Nanobody variants against ribosomal protein bS6

The target is small ribosomal subunit protein bS6 from Spirochaetaceae: MPMVICPQGGTMTRRYEAVCVLRPEEDAFTKGKEQVRSELTELGATFVKEHDMGLRTFAYPIKKLNQGHYFIFEVDMEPEKAHQTETALKHKEDLLRFLMVRQEA

The starting nanobody is: EVQLVESGGGVVQPGGSLRLSCAASGSGNYVLKAYWYRQAAGIERELIATIKNLGTAPYVDSVKGRFTISRDNSENTMYLQMNSLRAEDTGLYYCAALILQNIQANIYWGQGTLVTVSS

Here is the predicted structure of the unmutated complex.
């Protein structure tokens, strides 16, 4: 049976923490969180866990905000798609910071 | 502003145990990723363990099964439990962390804590 599909070595997923710092207002937080989820989904992420880290007071104000809502999606996805996610999200109004933090050695 | 402070080093006999701590101070910070390194005299600093914010850490082979990295519920203190210590584990142990403060992410280093394993 010559039907074995071998990985090409370049199509590998890695574990990422998609770290989001979102606006603290409930509607803005919810909107921004779902925008991130949608982009990750569109780029082929497999969701492992979500962690709502809650409101956190900034050490100094950002855009006149004293707090941000920290949220983490733990996902598996291809590294090139993870990079594309950062690019796709760089202009979202409700997302103060977005980082894809790779979790492998 | 942000400081990493290691503690828990000391002198111990072979086969003994130590628990190292690394505490991140300051407000508005969030530890994204943390590391333990060690440096023996005359040798380059060696990565021995990584703790992920939300997962388990990979270990280098030389310490696998003997060392365990963890973090507390606040996620601002990381630990290295060191068991079955050997003379070759002697060295200066550093923690380092990628820390998000507000919206800036930077690498911070501790000053190191000395572990001496001698009979």
């Amino acid at each position: 049976m010559p039907m074995v599909i071998c990985p090409q070595g370049g199509t590998m997923t890695r574990r990422y923490e998609a770290v989001c710092v979102l606006r603290p207002e409930e509607d803005a937080f919810t909107k921004g969180k779902e925008q991130v989820r949608s982009e990750l989904t569109e780029l082929g992420a497999t969701f492992v866990k979500e962690h709502d880290m809650g409101l956190r007071t900034f050490a100094y104000p950002i855009k006149k905000l004293n707090q941000g809502h920290y949220f983490i999606f733990e996902v598996d996805m291809e590294p090139e798609k993870a990079h594309q996610t950062e690019t796709a999200l760089k202009h979202k109004e409700d997302l103060l910071r977005f980082l894809m933090v790779r979790q492998e050695a | 502003e942000v400081q990493l402070v290691e503690s828990g080093g000391g002198v111990v006999q072979p086969g003994g145990s130590l628990r190292l701590s690394c505490a991140a101070s300051g407000s508005g910070n969030y530890v994204l990723k943390a590391y333990w390194y060690r440096q023996a005299a005359g040798i380059e600093r060696e990565l021995i363990a990584t703790i992920k914010n939300l997962g388990t850490a990979p270990y280098v082979d030389s310490v696998k099964g003997r060392f365990t990295i963890s973090r507390d519920n606040s996620e601002n203190t990381m630990y290295l439990q060191m068991n079955s210590l050997r003379a070759e584990d002697t060295g200066l142990y550093y923690c380092a962390a990628l820390i998000l403060q507000n919206i800036q992410a930077n690498i911070y280093w501790g000053q190191g804590t000395l572990v001496t394993v001698s009979s």

Every structure and outcome described here comes from a model's prediction, and none from an experiment.

1. Problem: What does Ser27Met do in the nanobody's CDR1? Solution: Predicted binding is essentially unchanged. Serine only grazes target Ala59, while methionine packs against it. Binder Leu98 also meets target Val101, but binder Gln101 leaves Ala59, so the changes may cancel. The starting nanobody remains the parent sequence, on which the next variant is built.

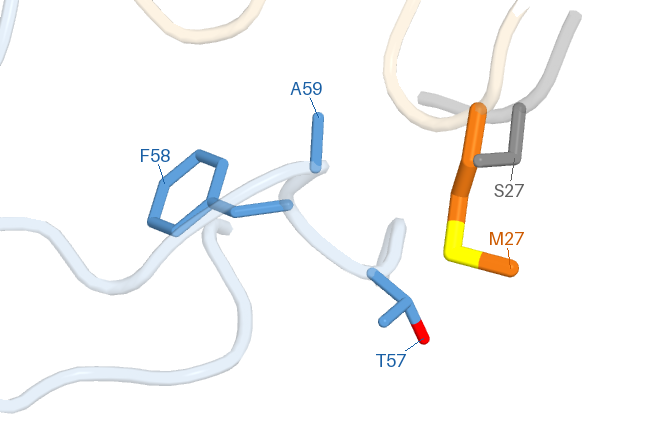
Ser27Met beside target Thr57, Phe58 and Ala59, with the old side chain gray, the new one orange and target residues blue. Throughout, dashed lines are the polar contacts of just the one model drawn; only those that persist from model to model count as bonds in the text.

2. Problem: How does Ile103Leu, an exchange of isomers in CDR3, fare? Solution: It brings a predicted gain. Leucine keeps isoleucine's contacts with target Ile62, Leu96 and Arg97, including the backbone hydrogen bond to Arg97, and also reaches Val21 and Phe58. Branching farther from the backbone probably suits this hydrophobic patch, outweighing contacts lost at binder Gln101 and Asn102. This variant becomes the parent sequence.

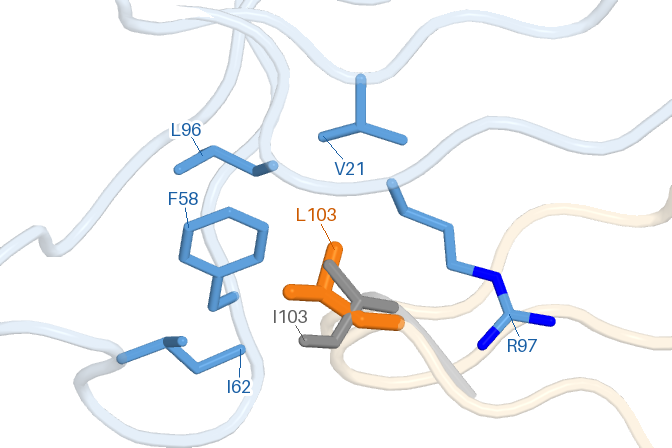
Ile103Leu among target Val21, Phe58, Ile62, Leu96 and Arg97.

3. Problem: What follows from Tyr30Asp/Pro58Tyr, in CDR1 and CDR2? Solution: The predicted loss is large, and neither mutation is kept. In the parent sequence, Tyr30 lies against target Met53, Arg56 and Tyr70, and Pro58 against target Ala105. The variant cannot be placed reliably on the target. Aspartate may remove useful hydrophobic packing, or the new tyrosine may fit poorly, but the two effects cannot be separated.

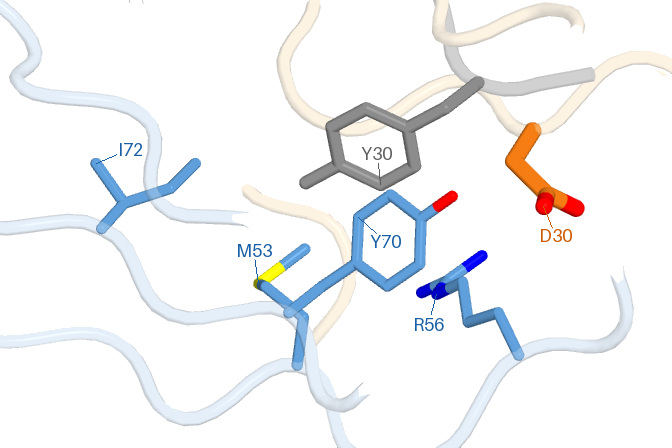
Tyr30Asp with target Met53, Arg56, Tyr70 and Ile72.

4. Problem: What happens when Lys52Gly removes a CDR2 side chain? Solution: The mutation is predicted to boost binding. Lysine rests on target Gln103, whereas glycine only brushes target Glu17. Next door, however, binder Asn53 gains backbone and side-chain hydrogen bonds to Glu17, and binder Pro58 reaches target Glu104. Glycine may let the loop settle closer to the target's strand. It joins the parent sequence.

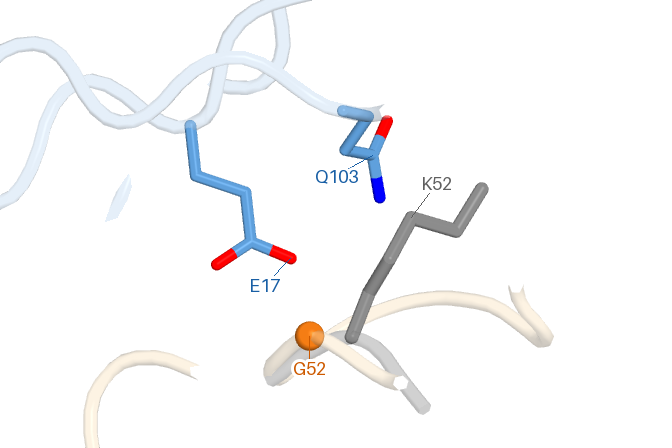
Lys52Gly near target Glu17 and Gln103.

5. Problem: What does a larger aromatic group, Tyr30Trp, do in CDR1? Solution: Predicted binding holds level, so tyrosine stays. Both residues contact target Met53 and Tyr70, but tryptophan trades target Arg56 for Val19 and Ile72, while binder Leu100 parts from target Leu99. The site seems to accept extra bulk without rewarding it.

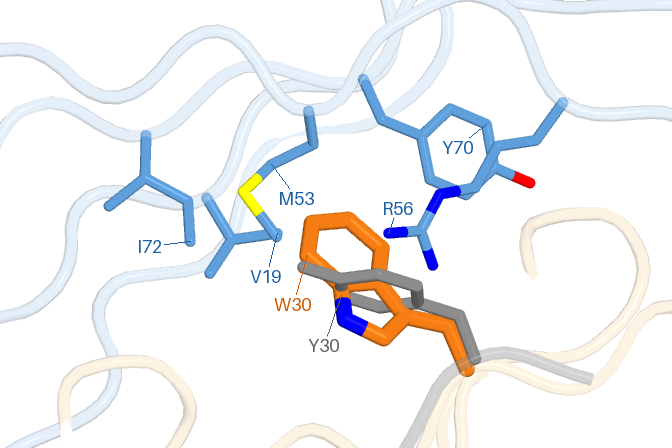
Tyr30Trp with target Val19, Met53, Arg56, Tyr70 and Ile72.

6. Problem: How does CDR3 respond to the shorter side chain of Leu103Val? Solution: A large predicted loss results, and leucine is retained. Valine still touches target Ile62, Leu96 and Arg97, but misses Val21 and Phe58 and loses the backbone hydrogen bond to Arg97. It appears too short to span the patch, and new contacts from binder Leu100 and Asn102 to target Tyr70 do not compensate.

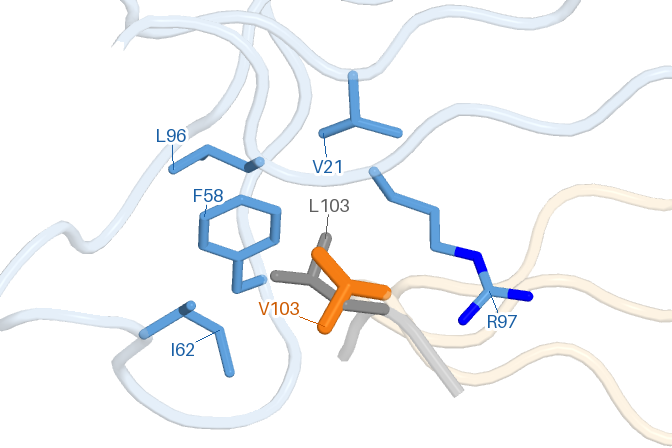
Leu103Val among target Val21, Phe58, Ile62, Leu96 and Arg97.

7. Problem: What about Gln104Trp, one step along CDR3? Solution: It is predicted to diminish binding sharply and is set aside. Glutamine makes only glancing contact with target Arg97, and tryptophan finds no consistent partner on the target. The contacts do not explain a loss this large.

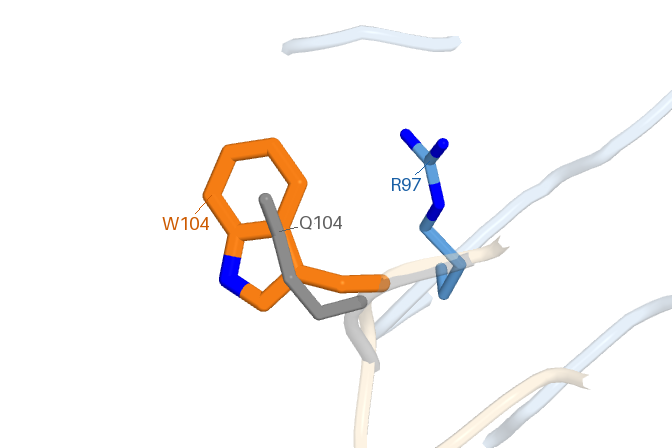
Gln104Trp near target Arg97.

8. Problem: What do two serines, Leu54Ser/Pro58Ser, do in CDR2? Solution: The prediction hardly moves, and the parent sequence stands. Ser54 keeps the backbone hydrogen bond to target Glu17 and the contact with His51, exchanging leucine's packing on Glu17, Ile72 and Glu74 for another hydrogen bond to Glu17. Ser58 merely skims target Glu104, where proline rests on both Glu104 and Ala105. Binder Asn53 also loses a hydrogen bond to Glu17. The new bond may partly offset these losses, though neither mutation is tested alone.

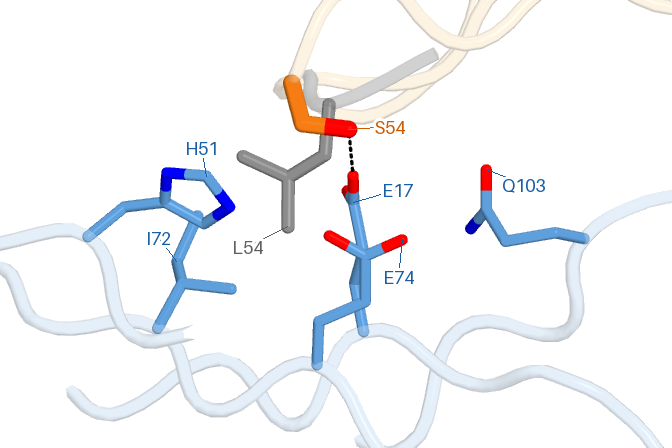
Leu54Ser with target Glu17, His51, Ile72 and Glu74.

9. Problem: What comes of placing an aromatic ring in CDR3 with Asn102Phe? Solution: The outcome is a large predicted loss, so asparagine stays. It nestles against target Phe58, Ala59, Tyr60 and Ile62 and hydrogen bonds to the backbone of Ala59 and Tyr60. Phenylalanine's side chain cannot make those bonds, a plausible cause, although the variant yields no dependable structure of the complex to inspect.

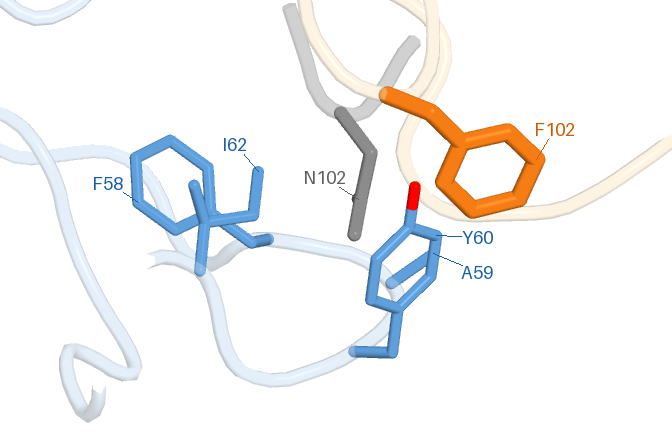
Asn102Phe beside target Phe58, Ala59, Tyr60 and Ile62.

10. Problem: And what of an aliphatic residue there, Asn102Ile? Solution: This too is predicted to diminish binding greatly and is dropped. Isoleucine touches target Ala59, Tyr60 and Ile62, but both hydrogen bonds disappear, and target Phe58 loses contact with binder positions 102 and 103. The backbone of this target loop apparently needs a polar partner.

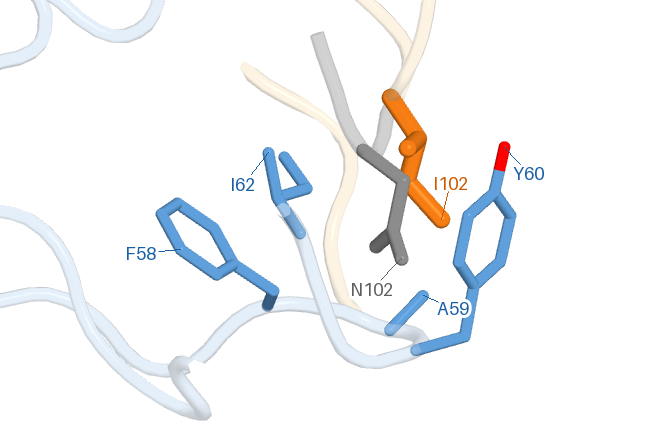
Asn102Ile beside target Phe58, Ala59, Tyr60 and Ile62.

11. Problem: How does Lys33Tyr fare in CDR1? Solution: It gives a large predicted loss and is not kept. Lysine lies along target Val101 and hydrogen bonds to the backbone of target Arg102. Tyrosine keeps Val101 and adds target Gln103 but forfeits that bond, and binder Leu103 loses its backbone bond to target Arg97. Lysine's flexible chain probably places a donor where a rigid ring cannot.

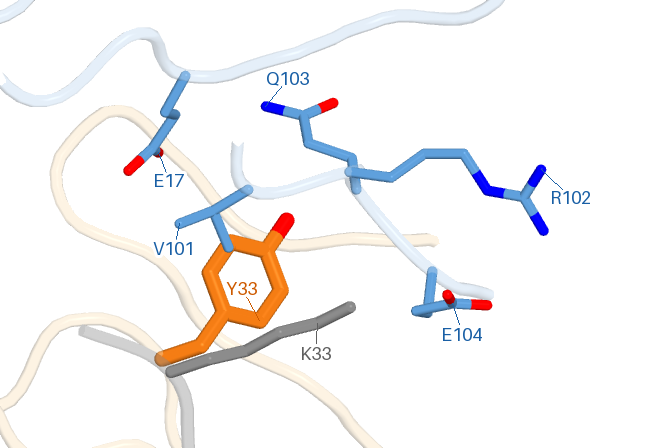
Lys33Tyr with target Val101, Arg102 and Gln103.

12. Problem: What does Lys33Trp do at the same position? Solution: Again the predicted loss is large, and lysine remains. Tryptophan leans on target Glu17 and Gln103, giving up both the Val101 contact and the Arg102 hydrogen bond, while binder Pro58 leaves target Glu104. With either aromatic residue, new packing seems a poor substitute for lysine's bond.

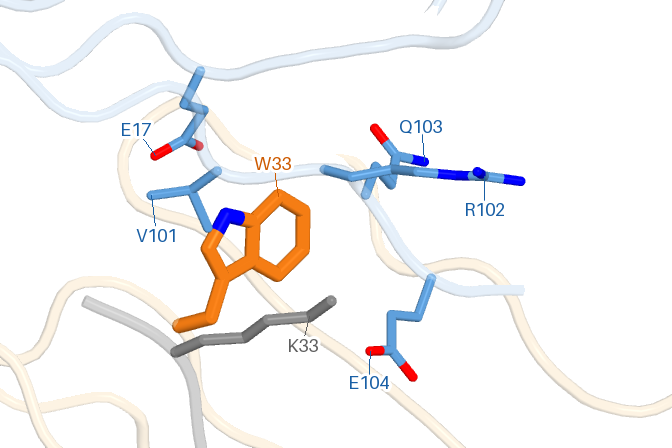
Lys33Trp with target Glu17, Val101, Arg102, Gln103 and Glu104.

13. Problem: What is the effect of adding a methyl group in CDR1 through Ser27Thr? Solution: The variant is predicted to bind about as well as the parent sequence, which keeps serine. Both residues scarcely reach target Ala59, suggesting that this position lies at the rim of the interface.

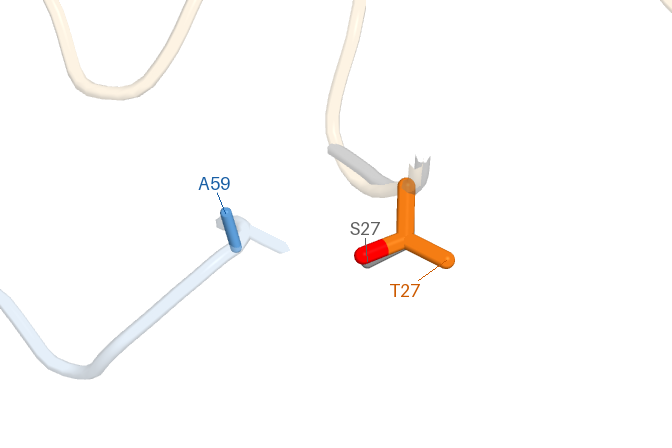
Ser27Thr near target Ala59.

14. Problem: What happens with Tyr30Leu/Asn53Ile, in CDR1 and CDR2? Solution: Together they are predicted to boost binding, and both enter the parent sequence. Leu30 keeps target Met53 and Tyr70 but releases Arg56, which gains a backbone hydrogen bond with binder Asn29. Ile53 loses asparagine's side-chain bond to target Glu17, retains the backbone bond and the contact with target Ile72, and adds Met53. Binder Leu54 also reaches target Lys49. Closer hydrophobic packing around Met53 may explain the gain, but neither mutation can be credited alone.

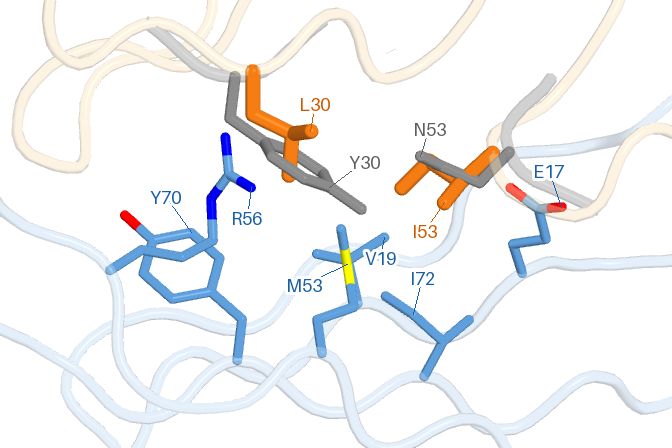
Tyr30Leu/Asn53Ile with target Glu17, Met53, Arg56, Tyr70 and Ile72.

15. Problem: What does Gly28Ser change in CDR1? Solution: There is no clear predicted gain or loss, so glycine stays. It lightly brushes target Thr57, Phe58 and Ala59, whereas serine settles on Ala59. Binder Leu30 picks up target Arg56, but binder Leu32 and Gln101 lose target Val101 and Ala59, respectively, in what looks like an even trade.

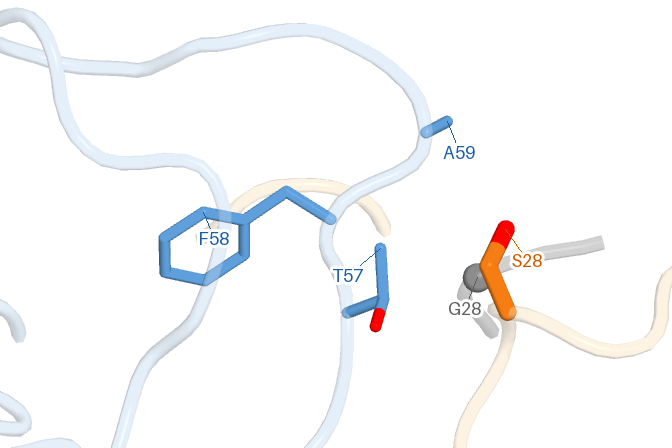
Gly28Ser beside target Thr57, Phe58 and Ala59.

16. Problem: How does Leu32Ile/Thr50Tyr, in CDR1 and CDR2, turn out? Solution: The pair brings a predicted loss and is not carried forward. Leu32 bridges target Val19 and Val101, while isoleucine reaches only Val101. Tyr50 packs against target Glu104, which threonine hardly meets, and hydrogen bonds to its backbone. Losing Val19 may cost more than these contacts return, but the responsible mutation is uncertain.

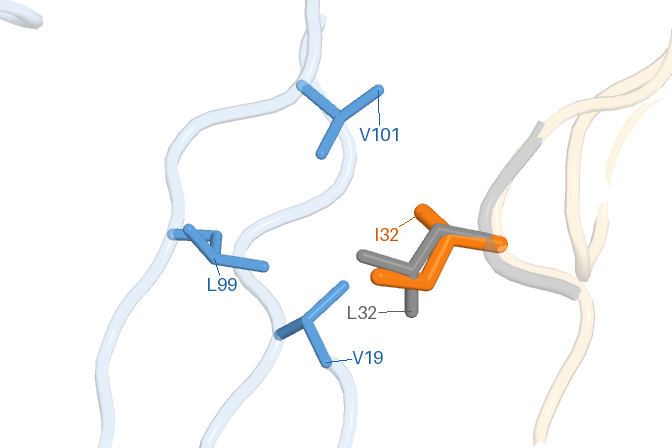
Leu32Ile with target Val19, Leu99 and Val101.

The best variant overall carries Tyr30Leu/Lys52Gly/Asn53Ile/Ile103Leu and shows a large predicted gain over the start, with a confidently modelled interface. Its sequence is: EVQLVESGGGVVQPGGSLRLSCAASGSGNLVLKAYWYRQAAGIERELIATIGILGTAPYVDSVKGRFTISRDNSENTMYLQMNSLRAEDTGLYYCAALILQNLQANIYWGQGTLVTVSS

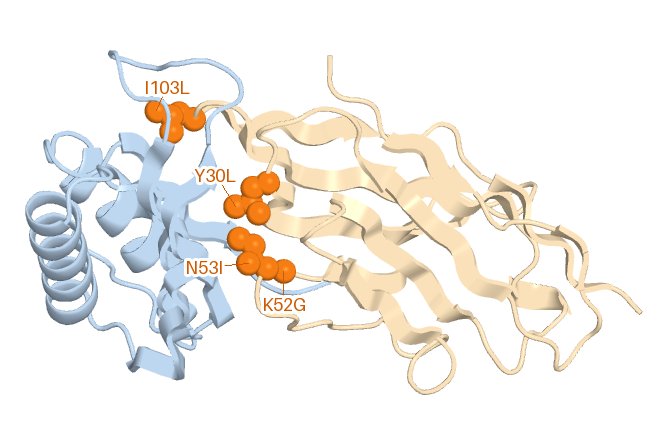
The final complex, with the target pale blue, the nanobody pale orange and side chains that differ from the start as orange spheres.

What, then, does bS6 want from a binder? The predictions favor hydrophobic packing on its strands, secured by hydrogen bonds to its backbone. In CDR3, they favor leucine at 103, reaching target Val21 and Phe58, and asparagine at 102, bonding to target Ala59 and Tyr60. In CDR1, they favor Lys33 for its bond to target Arg102 and, less certainly, Leu32 across target Val19 and Val101. Glycine is preferred to lysine at binder position 52, and Leu30 with Ile53 is favored as a pair around target Met53.

The substitutions tried at binder positions 27 and 28 make little predicted difference. The changes the predictions warn against are aromatic residues at binder position 33, hydrophobic residues at 102, valine at 103, tryptophan at 104, and the pairs Tyr30Asp/Pro58Tyr and Leu32Ile/Thr50Tyr.